Substitutions in a nanobody modelled against a RidA family protein

The target was a RidA family protein from Bacillaceae: MKKEILTQNAPQPTGPYSQGLEADGFIFVSGQDGVHPNGELAGDSITEQTIACLKNIEQILKKAGAGLNDIVHMTCHLADLSKDNVYAFNQVYAAYFENVDSKPARITVGSVLMETSVEITAIAYRKKE

The starting binder was a 118-residue nanobody: QVQLQESGGGLVQAGGSLRLSCAASGTISDIFLMGWYRQAPGKEREFVATILNYGATVYADSVKGRFTISRDNAKNTVYLQMNSLKPEDTAVYYCAVDLEDGTEGPYWGQGTQVTVSS

Co-folded model of the target and the binder:
């Protein structure tokens, strides 16, 4: 059975999708970009936008009773897949997951993004027992 | 609401050091991050460093190895130790604090002037 996840501490959906969805212990987080929950851009740098993106994912997981340790997969889209941007992205990513025992599986790709520098989807798993 | 009090700015010769402090007070929920930004005259404000609630740090490339950010969670205070200062570091330095439940981005301090003479 599917259960919607919706928190005010992350951006509200702007289209026909759920902010997050839980089914059978899996949690699917819709693509989060580099904006604050009110929709305003977190800053011009990929560093600022990546921090906001990861905070949004964490807030959605928290609403479902999960956390960063429960993430099993991250799909990371960067508007500009240059060496410098990948480095800056990874500095934030590494800092954010510093205390996570098993880092998520991950892909990082360049993508045409409309208005932001980074967008990430996440899949988490939390066994209910 | 959150109030931020910055201190530690001033005039220093190139190669010198300064330590900035910023204390957060007021009605504060859990703090997600504390950080430092700077703005030189005629330029846009730029990211300098941030420290997350569990201690991980991120630095701008221009200051990495010279600046060290730290925080004292008991005092809700963030510090920026600035070593090997260059004239290019001259700017107003702003403290920023983002709360765990914040929706509109960080709170900002009033800024403290750092001037590095050659």
């Amino acid at each position: 059975m599917k259960k919607e996840i919706l928190t005010q501490n992350a951006p509200q959906p702007t289209g026909p999708y759920s902010q997050g969805l839980e089914a059978d212990g899996f949690i699917f987080v819709s693509g989060q970009d580099g904006v604050h929950p009110n929709g305003e851009l977190a800053g011009d740098s990929i560093t600022e936008q990546t921090i906001a993106c990861l905070k949004n994912i964490e807030q959605i997981l928290k609403k479902a009773g999960a956390g960063l340790n429960d993430i099993v997969h991250m799909t990371c889209h960067l508007a500009d897949l240059s060496k410098d941007n990948v480095y800056a992205f990874n500095q934030v990513y590494a800092a954010y997951f510093e205390n996570v025992d098993s880092k998520p599986a991950r892909i990082t790709v360049g993508s045409v993004l409309m208005e932001t520098s980074v967008e990430i989807t996440a899949i988490a798993y939390r066994k209910k027992e | 609401q959150v109030q931020l009090q910055e201190s530690g700015g001033g005039l220093v010769q190139a190669g010198g050091s300064l330590r900035l402090s910023c204390a957060a007070s007021g009605t504060i929920s859990d703090i997600f991050l504390m950080g430092w930004y700077r703005q030189a005259p005629g330029k846009e404000r730029e990211f300098v460093a941030t420290i997350l609630n569990y201690g991980a740090t991120v630095y701008a490339d221009s200051v990495k190895g010279r600046f060290t950010i730290s925080r004292d969670n008991a005092k809700n205070t963030v510090y920026l130790q600035m070593n090997s200062l260059k004239p290019e570091d001259t700017a107003v330095y702003y403290c920023a604090v983002d709360l765990e439940d914040g929706t509109e981005g960080p709170y900002w301090g009033q800024g403290t002037q750092v001037t590095v003479s050659s």

Residues are numbered sequentially along each chain, not by an antibody scheme. All structures and binding effects came from computation rather than experiment.

The site spanned target helices and neighbouring loops. Binder Phe32 in CDR1 and Leu52, Tyr54, Ala56 and Val58 in CDR2 covered a largely nonpolar patch formed by target Ile51, Val92, Ala95 and Tyr96. CDR3 engaged target Lys55, Gln59, Pro37 and Asn38, while the framework met target Thr47, Glu48 and Tyr87. Each design placed substitutions in the incumbent, the best binder so far.

Tyr54→Phe/Asp101→Gly was predicted to weaken binding. Phenylalanine still rested against target Tyr96 but lacked the hydroxyl that had hydrogen-bonded to the backbone of target Ala95 and Tyr96. In CDR3, Gly102 gained a backbone hydrogen bond to target Asn9, while Thr103 lost its own to target Asn38. Either substitution could have been responsible.

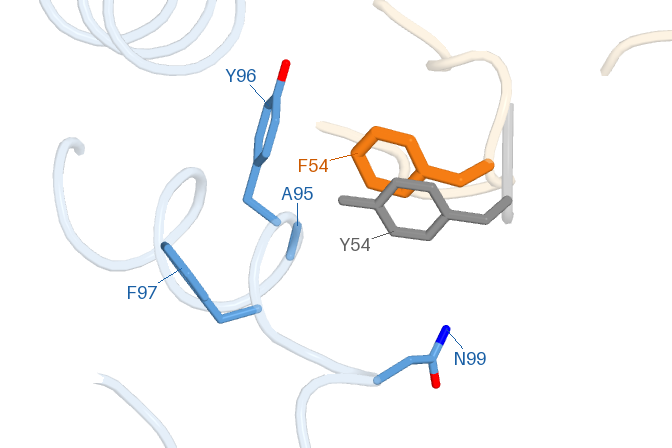
Tyr54→Phe is shown near target Ala95 and Tyr96, with the old side chain gray, the new one orange and target residues blue. These views use one predicted model apiece and draw its polar contacts as dashes; some don't hold up in repeat predictions, and the text doesn't count them.

Ala56→Val/Gly105→Asp was expected to reduce affinity sharply. No reliable bound arrangement emerged, leaving the new contacts unknown. Binder Ala56 had lain against target Ala95, and Gly105 in CDR3 had grazed target His36, so either position may have lacked room for more bulk.

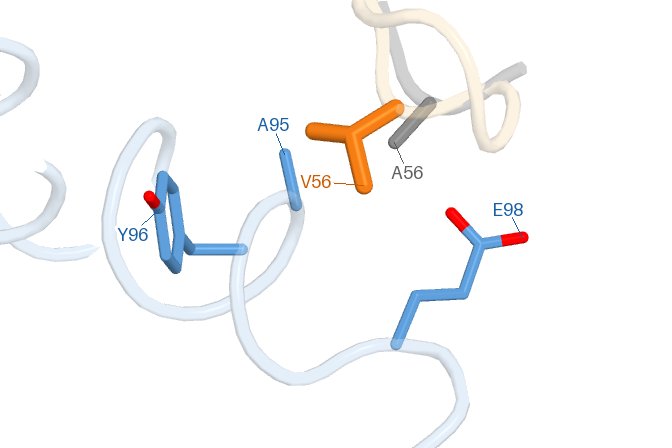
Ala56→Val is overlaid on the incumbent's pose beside target Ala95, Tyr96 and Glu98.

Asp101→Ile/Gly105→Tyr was predicted to be severely damaging. This complex could not be modelled with confidence either. Binder Asp101 had only skimmed target Asn9. Replacement of Gly105, shared with the previous design, hinted that CDR3 needed glycine's small size or backbone freedom there.

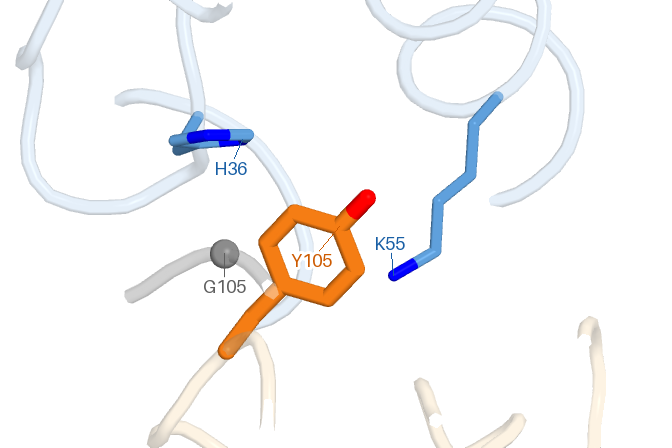
Gly105→Tyr appears with target His36 and Lys55.

Ala56→Leu/Leu99→Phe was predicted to diminish binding greatly. Leucine still met target Ala95, and CDR3 residue 99 kept its backbone hydrogen bond to target Lys55. However, binder Tyr54 switched its hydrogen bonding from the backbone of target Ala95 and Tyr96 to target Glu58, and framework Lys64 released target Tyr87. New CDR3 contacts with target Gln8 and Asn9 did not compensate. Bulk at position 56 may have displaced CDR2.

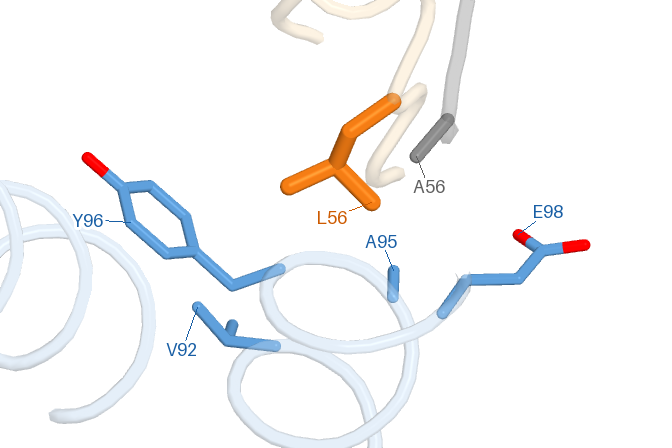
Ala56→Leu is drawn among target Val92, Ala95, Tyr96 and Glu98.

Lower affinity was expected for Phe32→His/Leu52→Val. Histidine hydrogen-bonded to target Tyr96 but gave up phenylalanine's contact with target Ile51. The shorter valine left target Ala95 and scarcely reached Tyr96. Together they probably covered the nonpolar patch less well.

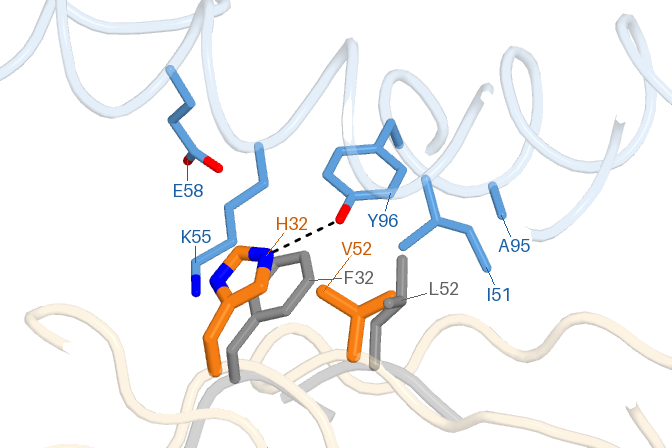
Phe32→His/Leu52→Val is shown with target Ile51, Lys55, Ala95 and Tyr96.

Glu100→Asp/Thr103→Leu was predicted to be strongly deleterious. The incumbent had hydrogen-bonded through these CDR3 backbones to target Gln59 and Asn38, respectively, with Thr103 leaning on target Pro37. The variant had no dependable placement, so its contacts offered no explanation.

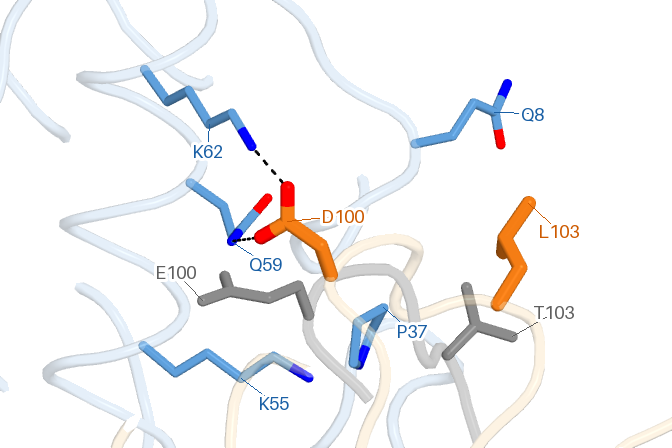
Glu100→Asp/Thr103→Leu appears beside target Pro37, Lys55, Gln59 and Lys62.

For Glu104→Asp/Gly105→Pro, the prediction was weaker binding. Binder residue 104 lost its faint contacts with target His36 and Asn38, and the new proline only brushed Asn38. Although binder Pro106 settled against target His36, hydrogen bonds from Thr103 to target Asn38 and from Tyr54 to target Ala95 disappeared. Proline's rigid backbone may have reshaped CDR3.

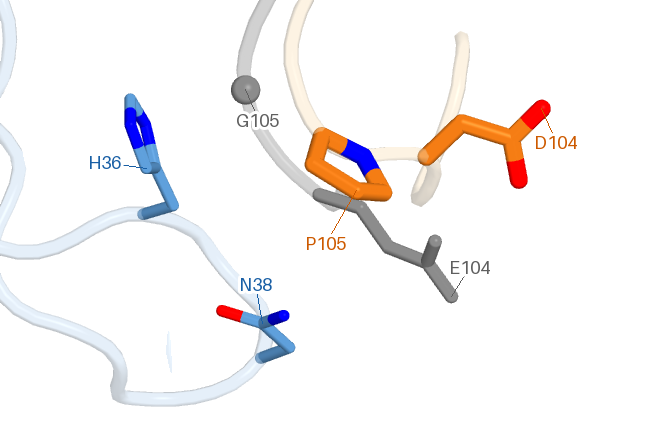
Glu104→Asp/Gly105→Pro is drawn with target His36 and Asn38.

Ala56→Gly/Gly102→Ser was predicted to strengthen binding and became the incumbent. Glycine touched target Ala95 more lightly than alanine had, and binder residue 102 remained at the fringe of target Pro37 and Lys55. Binder Tyr54 traded its hydrogen bonds to the backbone of target Ala95 and Tyr96 for bonding to target Glu58. These contacts did not readily explain the gain.

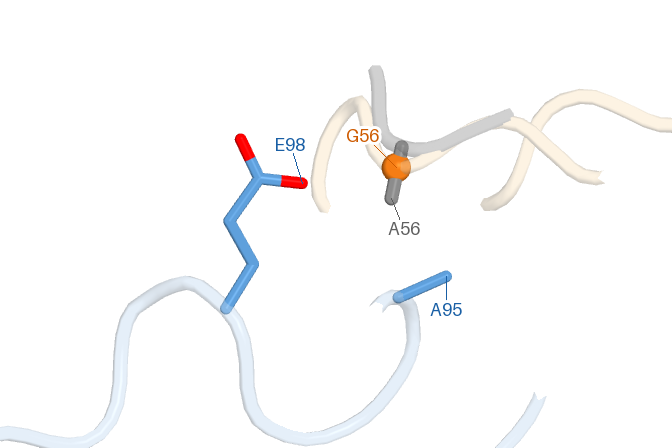
Ala56→Gly is shown beside target Ala95 and Glu98.

Ser102→Gly/Thr103→Asp was expected to reduce affinity substantially. It undid the serine substitution, while aspartate lost threonine's packing against target Pro37 and its backbone hydrogen bond with Asn38, merely grazing target Gln8 and Asn9. A carboxylate probably suited the nonpolar proline ring less well than threonine's methyl group had.

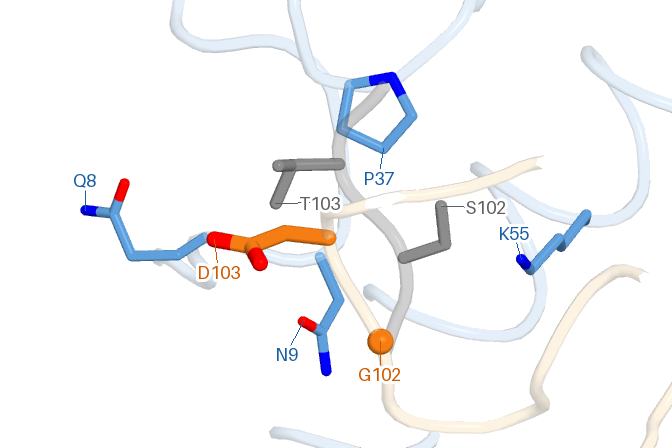
Ser102→Gly/Thr103→Asp appears with target Gln8, Asn9, Pro37 and Lys55.

Asp98→Gln/Asp101→Ser was predicted to diminish binding. Neutral glutamine could not keep the salt bridge from CDR3 to target Lys55, whose backbone hydrogen-bond partner also shifted from binder Leu99 to Glu100. Binder residue 101 stayed peripheral, making the lost charge pair the likelier cause.

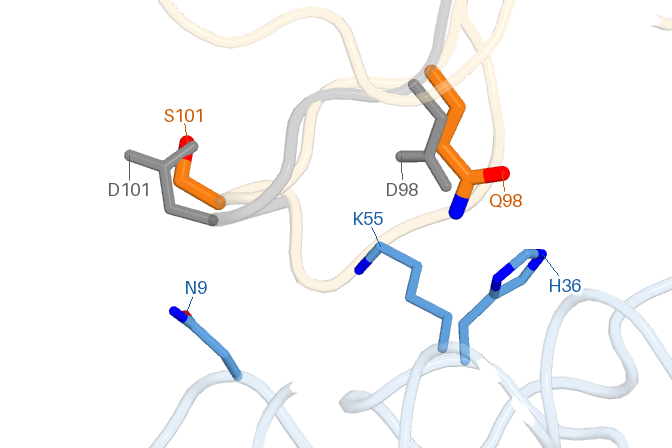
Asp98→Gln/Asp101→Ser is drawn near target Asn9, His36 and Lys55.

Tyr54→Trp/Glu104→Ala was expected to enhance affinity, and both substitutions were carried forward. The incumbent's tyrosine had contacted target Glu58, Leu68, Tyr96 and Asn99. Tryptophan stayed against Tyr96 and restored a hydrogen bond to the backbone of target Ala95, plausibly because its indole combines a broad aromatic face with an NH donor. Alanine, like glutamate, only skimmed target His36 and Asn38, though removing a charge may also have mattered.

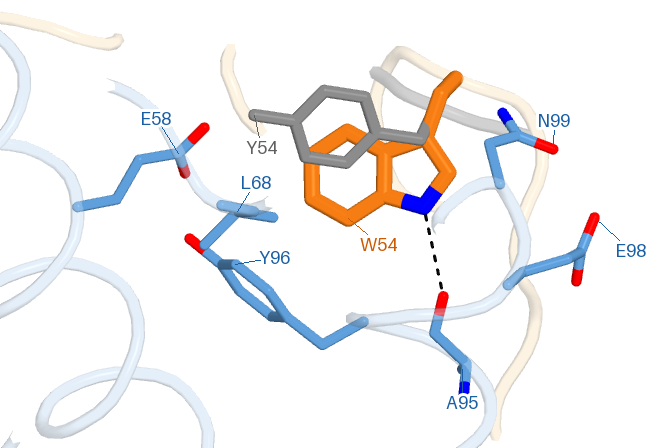
Tyr54→Trp is shown among target Glu58, Leu68, Ala95, Tyr96 and Asn99.

Ser102→Ile alone was predicted to be highly damaging. In the current incumbent, serine hydrogen-bonded to target Lys55, which isoleucine's hydrocarbon side chain could not do. Binder Phe32 also left target Ile51, and binder Tyr37 and Glu100 lost hydrogen bonds to target Glu48 and Gln59. Such scattered losses suggested that the bulkier residue shifted the whole nanobody.

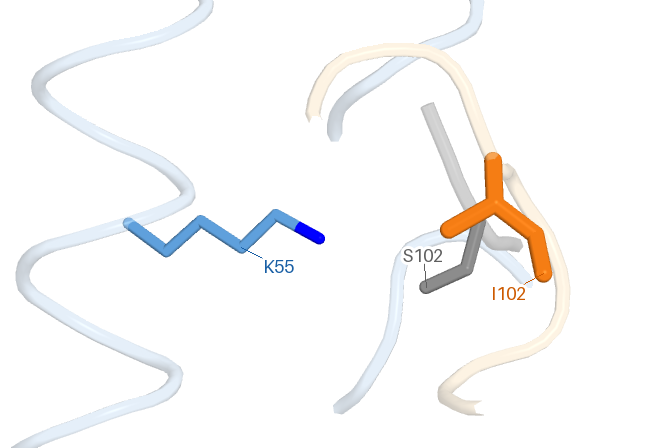
Ser102→Ile appears next to target Lys55.

Leu99→Phe/Asp101→Leu was predicted to be roughly neutral, and the incumbent stayed. Binder residue 99 still held target Lys55 through its backbone, and residue 101 remained marginal. A new salt bridge from binder Glu100 to target Lys62 brought no evident net gain. Tolerance of Phe99 here pointed to Leu56 as the likelier problem in their earlier pairing.

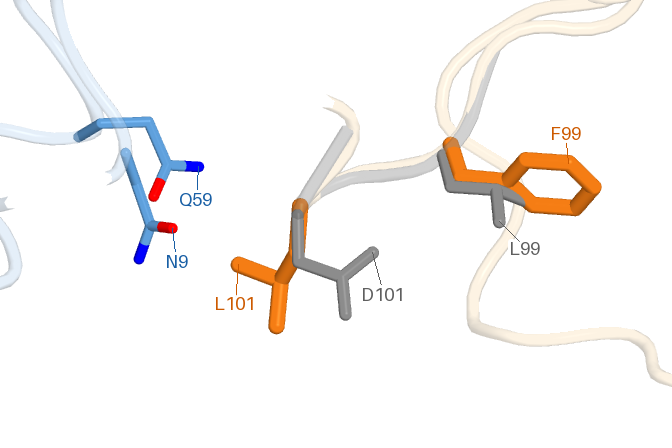
Leu99→Phe/Asp101→Leu is drawn with target Asn9 and Gln59.

Leu52→Phe was predicted to boost binding and was kept. Phenylalanine preserved leucine's contacts with target Ala95 and Tyr96 and also reached target Ile51, while binder Trp54 came to rest against target Glu98. The larger ring probably filled the nonpolar patch more completely.

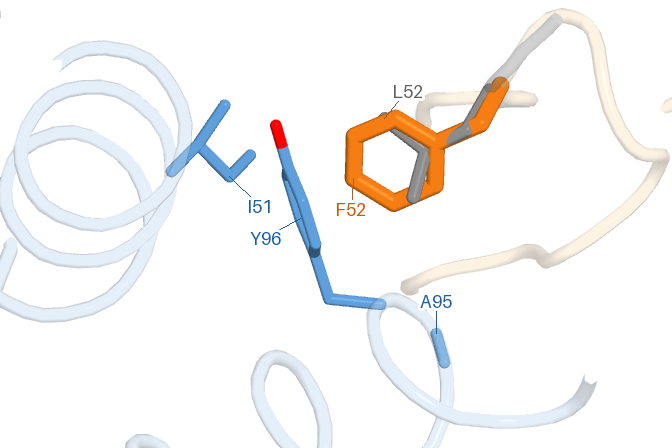
Leu52→Phe is shown facing target Ile51, Ala95 and Tyr96.

Phe52→Leu/Gly105→Ser was predicted to be deleterious. Returning to leucine surrendered the contact with target Ile51. Serine formed hydrogen bonds with target Asn38 and Glu40, but binder Thr103 lost its backbone bond to Asn38. The added polar contacts apparently did not repay these losses.

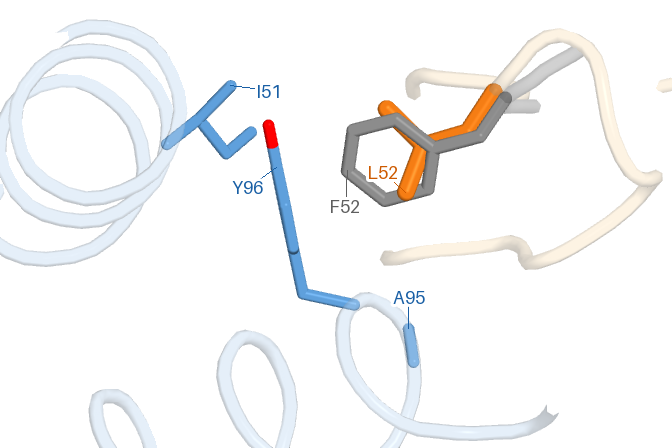
Phe52→Leu appears beside target Ile51, Ala95 and Tyr96.

The best design carried Leu52→Phe/Tyr54→Trp/Ala56→Gly/Gly102→Ser/Glu104→Ala, had a confidently modelled interface, and was predicted to bind far better than the starting nanobody: QVQLQESGGGLVQAGGSLRLSCAASGTISDIFLMGWYRQAPGKEREFVATIFNWGGTVYADSVKGRFTISRDNAKNTVYLQMNSLKPEDTAVYYCAVDLEDSTAGPYWGQGTQVTVSS

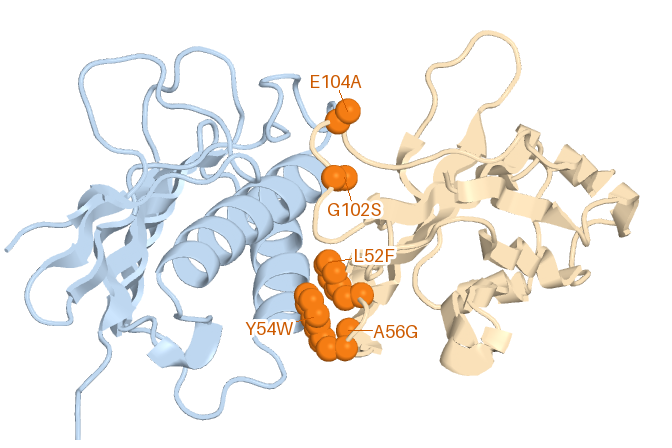
The final complex is shown with the target pale blue, the binder pale orange and the side chains that differ from the start as orange spheres.

Against this target, the predictions favored aromatic coverage of its Ile51, Ala95 and Tyr96 patch: phenylalanine at binder positions 32 and 52, and a hydrogen-bond-donating ring, preferably tryptophan, at 54. Nearby position 56 fared best when small. Around target Lys55, they favored a negative charge at binder position 98 and a small polar serine at 102, with the backbones of 99 and 100 holding target Lys55 and Gln59. Binder Thr103 tied CDR3 to target Pro37 and Asn38. Binder Tyr37, Phe47, Val58 and Lys64 also supported the interface but were never varied.

The predictions disfavored bulk at binder positions 56 and 102, reduced nonpolar coverage at 32 and 52, and loss of the backbone bond from Thr103 to target Asn38. Every design replacing binder Gly105 also fared worse. Only positions 52 and 102 were changed alone, so the other preferences remained inferences from paired substitutions.